# Nanobody substitutions at the surface of a helix-turn-helix protein

## The starting design

The starting design is a 115-residue nanobody that sits against a helix-turn-helix protein from Actinomycetes, touching it with all three CDR loops. All structures and binding outcomes here come from computational prediction, with nothing measured experimentally.

Target sequence: MVRLPLSPSEVDRGKRLGMALRRGRGARSILDTALAAGISPETLRKIETGRIATPAFPTIAAVADAIGLSLDEVWAEVREPEQRRSA

Starting nanobody sequence: EVQLVESGGGLVQAGESLRLSCAASGSDGPFYEMGWYRQPPGKQREGVAAIHLFRPIEYAESVKGRFAISKANAKNTVYLQMNSLRPEDTAVYYCKVRRKGVDYWGQGTQVTVSS

A model of the two together, with the target as the first chain:
């Protein structure tokens, strides 16, 4: 199977997603957050560090719910920096 | 269900200070936003100060340099320190928090500044 590599912008977006979710998790443990979201702590760690740059939508939704953010609030932090920063 | 308990309002003389507090219960947080709004007599409610999860602390221009918002570490309590109060700061002050896209409001506390 041949798969196209992620573009630089897709890599950066994945890093912003991970940072937003990590900041939303705050002082709560990765274990407790991962359990609440129904994923492994290893998966959450990879998402937060950007090693999984494009998590499945249901995974993003479950993590956002576990940390008390709406999907719109997460997306506001993930959008292209120029658009987000100019607004 | 998030519930907010506000305290610290009252009657003061111009130039004096007050400190408002707002404790959130019914959820452990975190909150996307925690902040203060006010409604002066006969006017529309306006934003005063807000702590955002991802953005810098925000102040209305009319209160910059006089008011300071802060949050208690590891608690869902937000404070508004109001210094150099003026008669135009007279209003009902409301605490607001946002969680999972839903806004929750306090009942309001009256601040009256006499000249």
């Amino acid at each position: 199977m041949v798969r196209l590599p992620l573009s630089p912008s897709e890599v950066d977006r994945g890093k912003r997603l991970g940072m937003a979710l990590r900041r939303g998790r705050g002082a709560r443990s990765i274990l407790d957050t991962a359990l609440a979201a129904g994923i492994s702590p290893e998966t959450l760690r990879k998402i937060e560090t950007g090693r999984i740059a494009t998590p499945a939508f249901p995974t993003i939704a479950a993590v956002a719910d576990a940390i008390g953010l709406s999907l719109d609030e997460v997306w506001a932090e993930v959008r292209e920096p120029e658009q987000r920063r100019s607004a | 269900e998030v519930q907010l308990v506000e305290s610290g309002g009252g009657l003061v003389q111009a130039g004096e200070s007050l400190r408002l507090s707002c404790a959130a219960s019914g959820s452990d947080g975190p909150f996307y936003e925690m902040g203060w709004y006010r409604q002066p007599p006969g006017k529309q409610r306006e934003g005063v100060a807000a702590i955002h999860l991802f953005r810098p602390i925000e102040y209305a221009e009319s209160v910059k340099g006089r008011f300071a918002i802060s949050k208690a570490n590891a608690k869902n309590t937000v404070y508004l320190q109001m210094n150099s109060l003026r008669p135009e700061d007279t209003a009902v002050y409301y605490c607001k928090v946002r969680r999972k896209g839903v806004d929750y409001w306090g009942q309001g506390t009256q601040v009256t500044v006499s000249s």

Residues are numbered sequentially along each chain, without an antibody numbering scheme. Binder Tyr32 in CDR1 and Leu53 and Phe54 in CDR2 gather around target Leu69, while binder Arg99 and Lys100 in CDR3 lie against neighbouring target Gly68. Each round modifies the baseline, the best design so far, and is compared with it.

## The surface around target Leu69

With F54N and K100Y in round 1, binding is expected to stay about level with the baseline. Binder Phe54 originally rests against target Ala20, Arg23, Leu69 and Glu77, while binder Lys100 forms a salt bridge with target Asp65 and a backbone hydrogen bond with Gly68. The variant binds in a different orientation: Tyr100 takes over much of the phenylalanine's site, and Asn54 hydrogen-bonds to target Arg79 and the Asp72 backbone. That site appears to suit an aromatic ring from either loop. The baseline is unchanged.

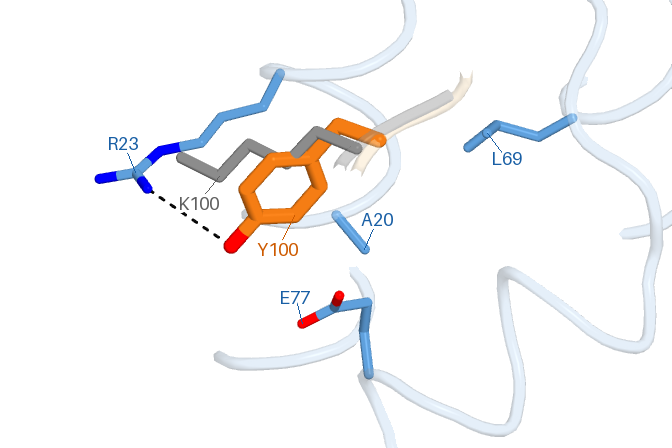
K100Y near target Ala20, Arg23, Leu69 and Glu77, with the old binder laid onto the new pose, the old side chain gray, the new one orange and target residues blue. Throughout, dashed lines are the polar contacts of just the one model drawn; the text follows the consensus of the predictions, so the two can differ.

The Y32R mutant of round 2 is predicted to bind less avidly than the baseline. Binder Tyr32 lies against target Leu69 and Glu73, whereas the arginine variant cannot be placed reliably. Although arginine could pair with the glutamate, a ring probably covers the leucine better. Tyr32 stays.

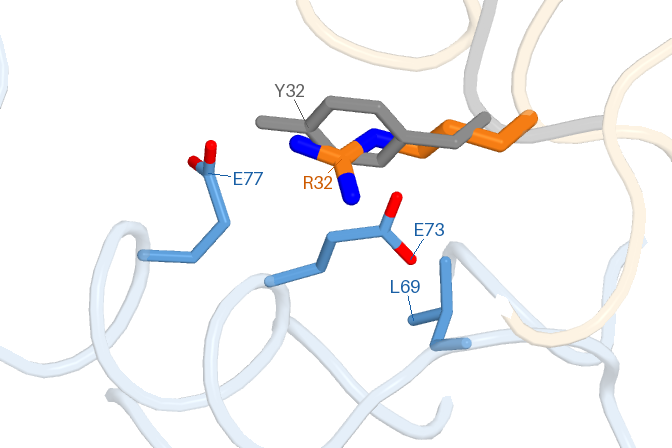
Y32R beside target Leu69, Glu73 and Glu77.

With P30M and R98H in round 3, predicted affinity falls. In the baseline, binder Pro30 only grazes target Gly24, Arg28, Ile67 and Gly68, and binder Arg98 brushes Glu73. The variant has no dependable placement, and such light contacts do not explain the loss. Neither substitution is kept.

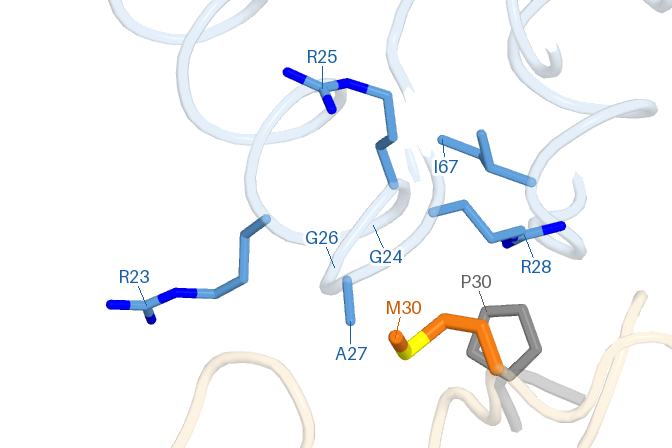
P30M beside target residues Arg23 through Arg28 and Ile67.

The prediction for round 4 is that Y32K and F54E greatly weaken binding. Both binder rings bordering target Leu69 become charged chains, and no reliable complex emerges. The substitutions plausibly strip nonpolar cover from the leucine, and Glu54 may also be repelled by target Glu77. Both are discarded.

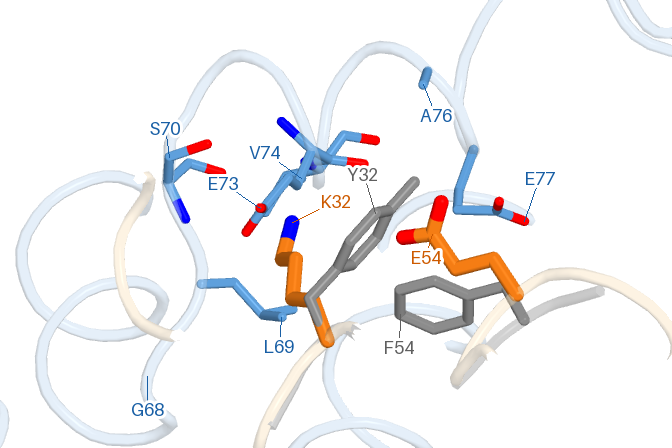
F54E and Y32K near target Leu69, Glu73 and Glu77, with the variant laid onto the earlier design's pose.

Round 5 examines D28S and Y32H, which together enhance predicted binding. Binder His32 retains the tyrosine's contacts with target Leu69 and Glu73 using a smaller ring. Binder Asp28 has no consistent partner, while Ser28 lightly touches target Arg28. These modest changes do not clearly account for the gain or assign it to either substitution. The pair enters the baseline.

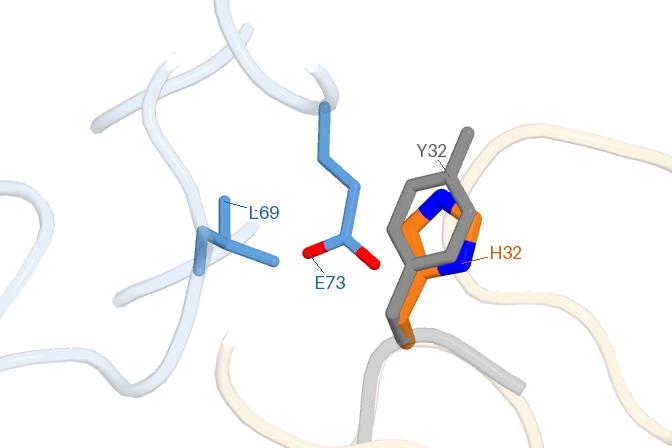
Y32H beside target Leu69 and Glu73.

## CDR3 and the neighbouring loops

Once I57T and R98K are introduced in round 6, binding is expected to increase. Binder position 57 makes no lasting target contact as either residue, and Lys98 brushes target Glu73 as the arginine does. Elsewhere, the backbone of binder Gly101 gains a hydrogen bond to Glu73, and binder Arg99 no longer sits close to the like charge of target Arg28. The benefit may therefore be indirect, through a better-seated CDR3. Both substitutions are carried forward.

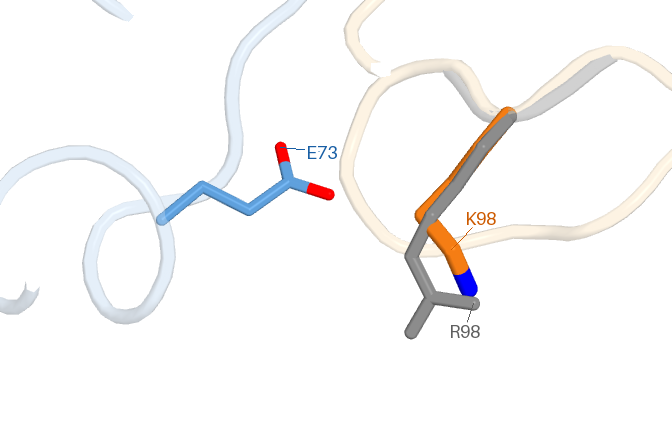
R98K beside target Glu73.

The P30I and R99F mutant of round 7 is predicted to bind far less avidly. In the current baseline, binder Pro30 fits against target Gly24 and Gly26, and binder Arg99 against Gly68. The variant lacks a trustworthy placement. Glycines leave the target backbone exposed, and a branched or aromatic replacement may fit poorly so close to it. The pair is dropped.

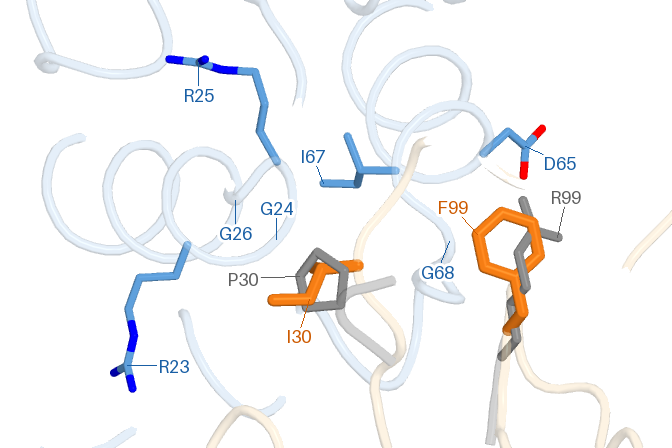
P30I and R99F near target Arg23 through Gly26, Asp65, Ile67 and Gly68.

With L53G and R99F in round 8, predicted affinity falls steeply. Binder Leu53 contacts target Arg23 and Leu69, and glycine removes that nonpolar side chain while phenylalanine again replaces the arginine beside target Gly68. The binding geometry becomes uncertain. Because R99F also appears in round 7, the cost of losing Leu53 alone is unknown. Neither substitution is retained.

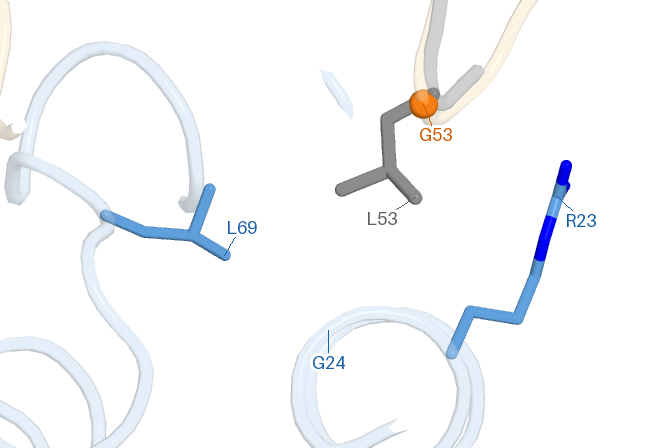
L53G beside target Arg23, Gly24 and Leu69.

In round 9, P30T and K100H are predicted to leave binding essentially unchanged. Binder Thr30 trades the proline's contacts for a hydrogen bond to the target Gly24 backbone. Binder His100 keeps the backbone bond with target Gly68 and replaces the Asp65 salt bridge with a hydrogen bond to that residue's backbone. Backbone bonds from binder Gly29 to target Arg28 and from binder Gly101 to target Glu73 disappear. Gains and losses appear to cancel, and the baseline stands.

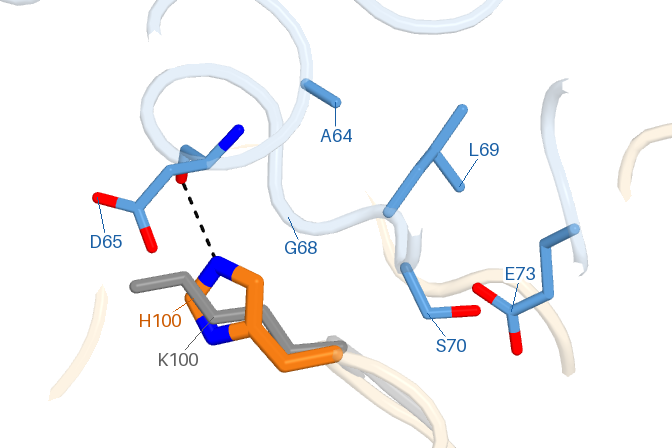
K100H beside target Ala64, Asp65, Gly68, Leu69, Ser70 and Glu73.

Round 10 examines P30L and G101P, which sharply diminish predicted binding. The variant cannot be positioned with confidence. Leucine may crowd target Gly24 and Gly26, where binder Pro30 fits. Proline at binder position 101 restricts the loop and lacks a backbone NH, so it probably cannot reproduce the glycine's bond to target Glu73. Both are set aside.

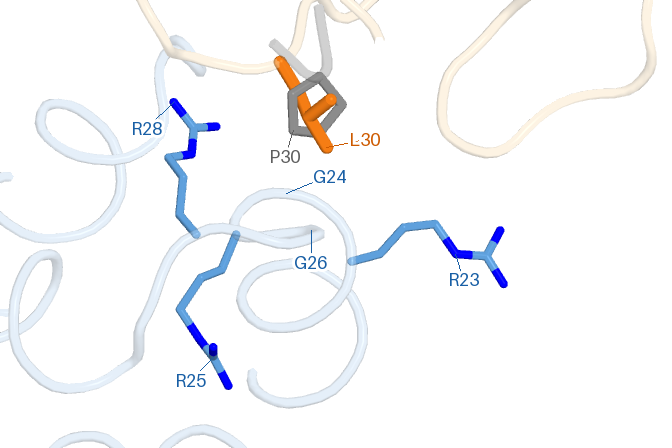
P30L near target Arg23 through Gly26 and Arg28, with the variant laid onto the earlier design's pose.

With R99Q alone in round 11, binding is expected to decrease greatly. Binder Arg99 rests against target Gly68, while the glutamine variant has no reliable placement. That contact does little to explain so large an effect. The arginine's length or positive charge may matter near this acidic part of the target, which would also fit both R99F results. Arg99 stays.

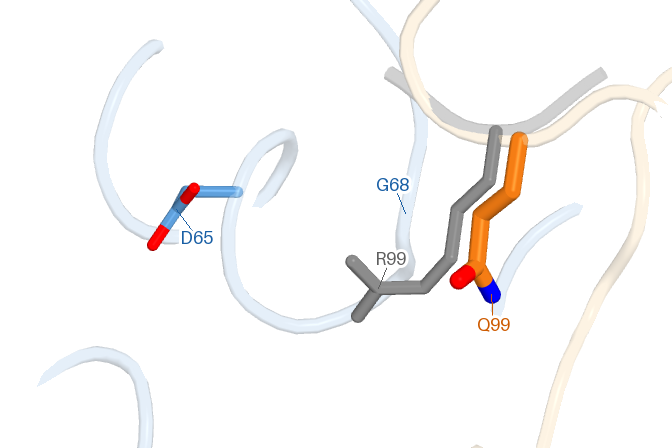
R99Q beside target Asp65 and Gly68.

## CDR1 and the surface around target Arg28

The G29Y mutant of round 12 is predicted to bind more avidly than the baseline. Binder Gly29 offers only a backbone hydrogen bond to target Arg28. Tyr29 instead lies against target Arg25, Arg28, Ala66 and Ile67 and hydrogen-bonds to Thr33, while binder Ser28 gains a hydrogen bond to target Arg28. Tyrosine plausibly suits this mixed surface because its ring covers nonpolar atoms and arginine side chains while its hydroxyl can reach a polar partner. G29Y joins the baseline.

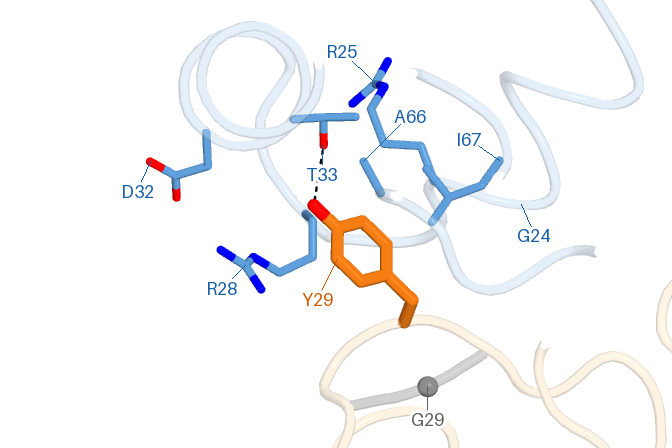
G29Y among target Gly24, Arg25, Arg28, Asp32, Thr33, Ala66 and Ile67.

With Y29G and H32Y in round 13, predicted affinity falls markedly. Both substitutions restore starting residues. Binder Gly29 recovers its backbone bond to target Arg28, but the tyrosine's contacts and the bond from binder Ser28 vanish. Binder Tyr32 touches target Leu69 and Glu73 just as histidine does. Given round 12, losing Tyr29 probably explains at least part of the decline. The baseline keeps Tyr29 and His32.

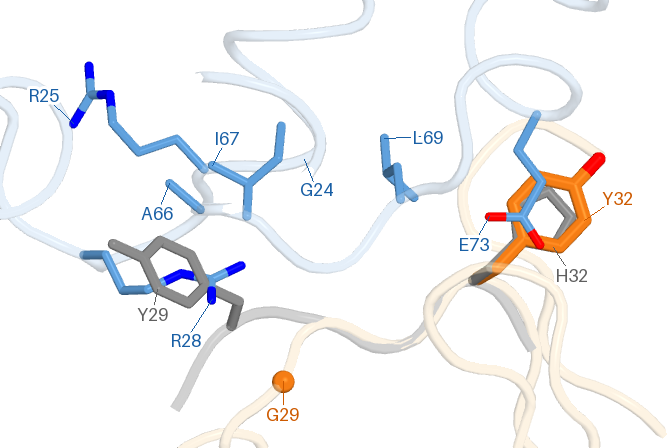
Y29G and H32Y near target Gly24, Arg25, Arg28, Ala66, Ile67, Leu69 and Glu73.

The prediction for round 14 is that P30H greatly weakens binding. Binder His30 still touches target Gly26 and adds a hydrogen bond to the Ala27 backbone, but it loses the proline's contact with Gly24. Binder Tyr29 also loses its contacts with target Arg25 and Arg28, and binder Ser28 its hydrogen bond. A larger residue here seems to unsettle its neighbours, consistent with the methionine, isoleucine and leucine variants and the tolerance of a smaller threonine. Pro30 remains.

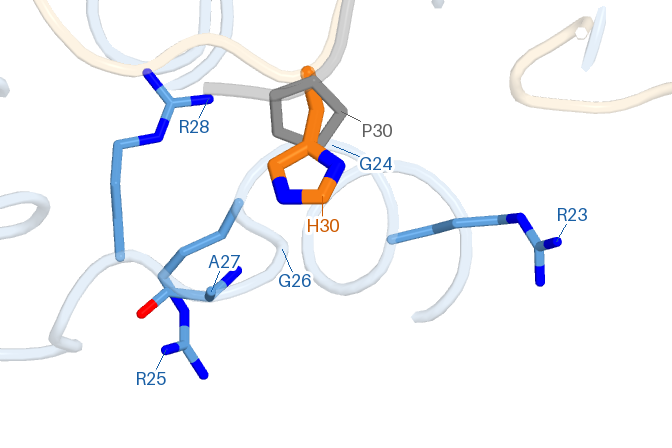
P30H beside target residues Arg23 through Arg28.

Round 15 examines S28P and Y29K, which strongly diminish predicted binding. No dependable complex is obtained. Proline removes the binder hydroxyl available to target Arg28, while lysine replaces the ring beside target Arg25 and Arg28 with a positive charge they may repel. Neither is adopted.

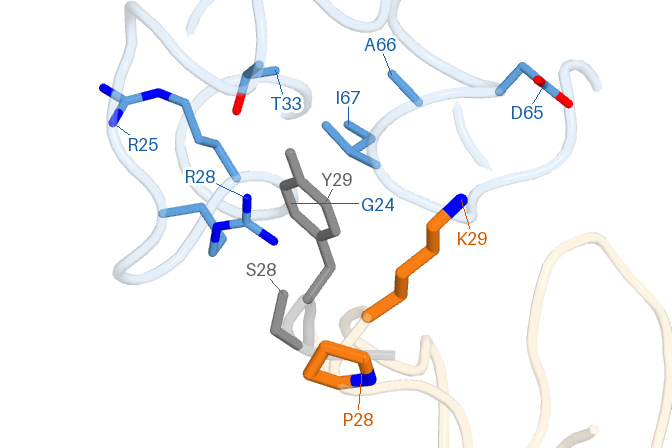
Y29K and S28P near target Arg25, Arg28, Thr33, Ala66 and Ile67, with the variant laid onto the earlier design's pose.

## The CDR2 site between target Ala20 and Glu77

Once F54L and R99M are introduced in round 16, binding is expected to decrease substantially. The variant's position on the target is unresolved. Leucine may fill the site between target Ala20, Arg23, Leu69 and Glu77 less fully than binder Phe54, and methionine removes the charge beside target Gly68. Since replacing Arg99 alone is costly in round 11, leucine's share is unclear. The baseline is unchanged.

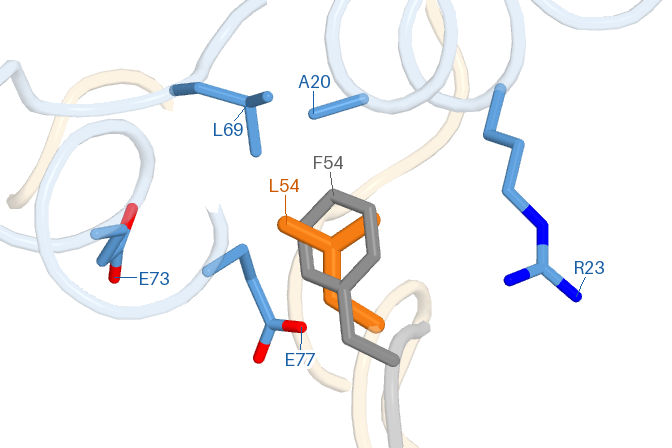
F54L among target Ala20, Arg23, Leu69, Glu73 and Glu77.

The Y29N and F54Y mutant of round 17 is predicted to bind much less avidly. It too lacks a reliable placement. Asparagine probably cannot span the surface that binder Tyr29 covers between target Arg25 and Ile67. Tyr54 retains a ring for the site beside target Leu69, but the effect of its added hydroxyl cannot be separated. Both are discarded.

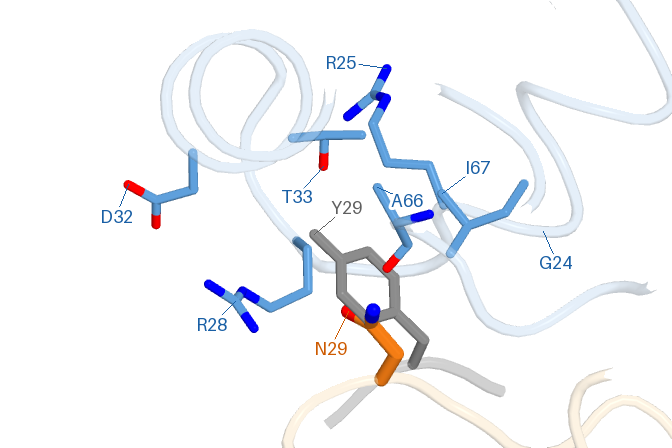
Y29N near target Arg25, Arg28, Thr33, Ala66 and Ile67, with the variant laid onto the earlier design's pose.

With F54G and G101T in round 18, predicted affinity drops sharply. The binder no longer settles into a credible position. Gly54 leaves no side chain to meet target Ala20, Arg23 and Leu69, and Thr101 may distort the backbone that bonds to target Glu73. Neither is kept.

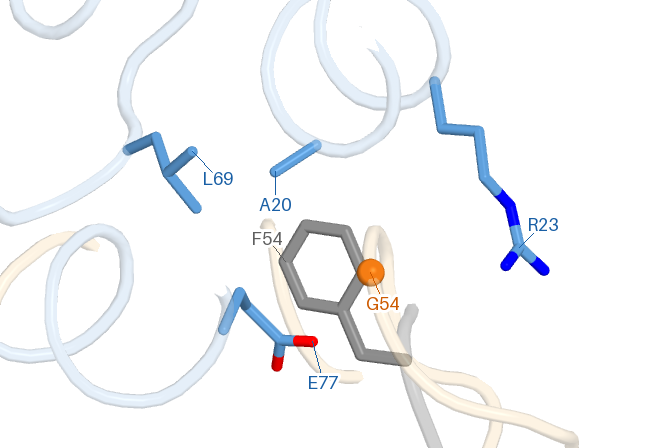
F54G among target Ala20, Arg23, Leu69 and Glu77.

In round 19, H32Y and F54I are predicted to weaken binding severely. Binder position 32 moves from target Leu69 and Glu73 to Gly24. Binder Ile54 retains target Ala20, Arg23 and Glu77 and adds Arg16 and Met19, but leaves Leu69. New contacts from binder Leu53 to target Glu77 and from binder Arg55 to target Ala76 do not compensate, suggesting that coverage of Leu69 matters more. The baseline stands.

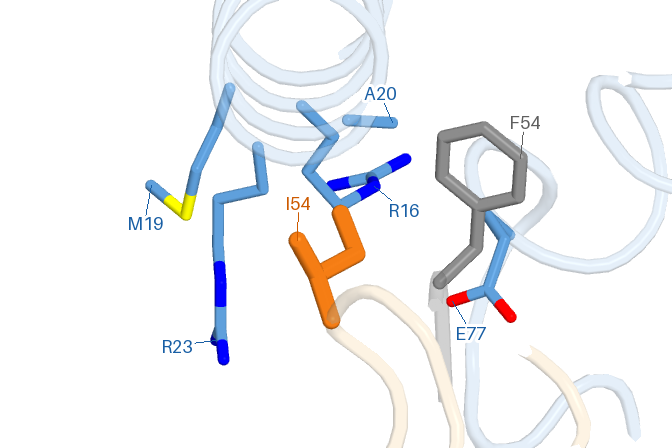
F54I near target Arg16, Met19, Ala20, Arg23 and Glu77, with the old binder laid onto the new pose.

## The complete interface

The best design is the round 12 variant, carrying D28S, G29Y, Y32H, I57T and R98K. It is predicted to bind far better than the starting design, with a confidently modelled interface. That interface also includes a hydrogen bond from the binder Leu53 backbone to target Arg23 and a salt bridge between binder Arg55 and target Glu77.

Final nanobody sequence: EVQLVESGGGLVQAGESLRLSCAASGSSYPFHEMGWYRQPPGKQREGVAAIHLFRPTEYAESVKGRFAISKANAKNTVYLQMNSLRPEDTAVYYCKVKRKGVDYWGQGTQVTVSS

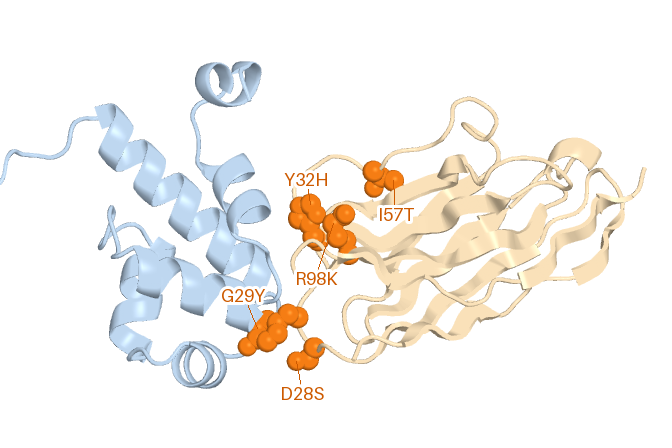
The whole final complex, with the target pale blue, the binder pale orange and side chains that differ from the start shown as orange spheres.

## What the target wants from a binder

The predictions favor covering target Leu69 with a compact ring at binder position 32, leucine at 53 and phenylalanine at 54, although the evidence for 53 and 54 comes only from paired substitutions. In CDR1, they favor tyrosine at 29 against target Arg25, Arg28, Ala66 and Ile67, flanked by a hydrogen-bonding serine at 28 and a compact proline at 30.

In CDR3, they favor arginine at 99 and a glycine at 101 whose backbone can reach target Glu73. Binder position 100 appears more tolerant, with either lysine or histidine meeting target Asp65 and preserving the backbone bond to Gly68.

The predictions argue against long charged chains at binder position 32, bulky residues at 30, and the loss of Tyr29 or Arg99. They also disfavor new contacts gained at the expense of those around target Leu69 and Arg28.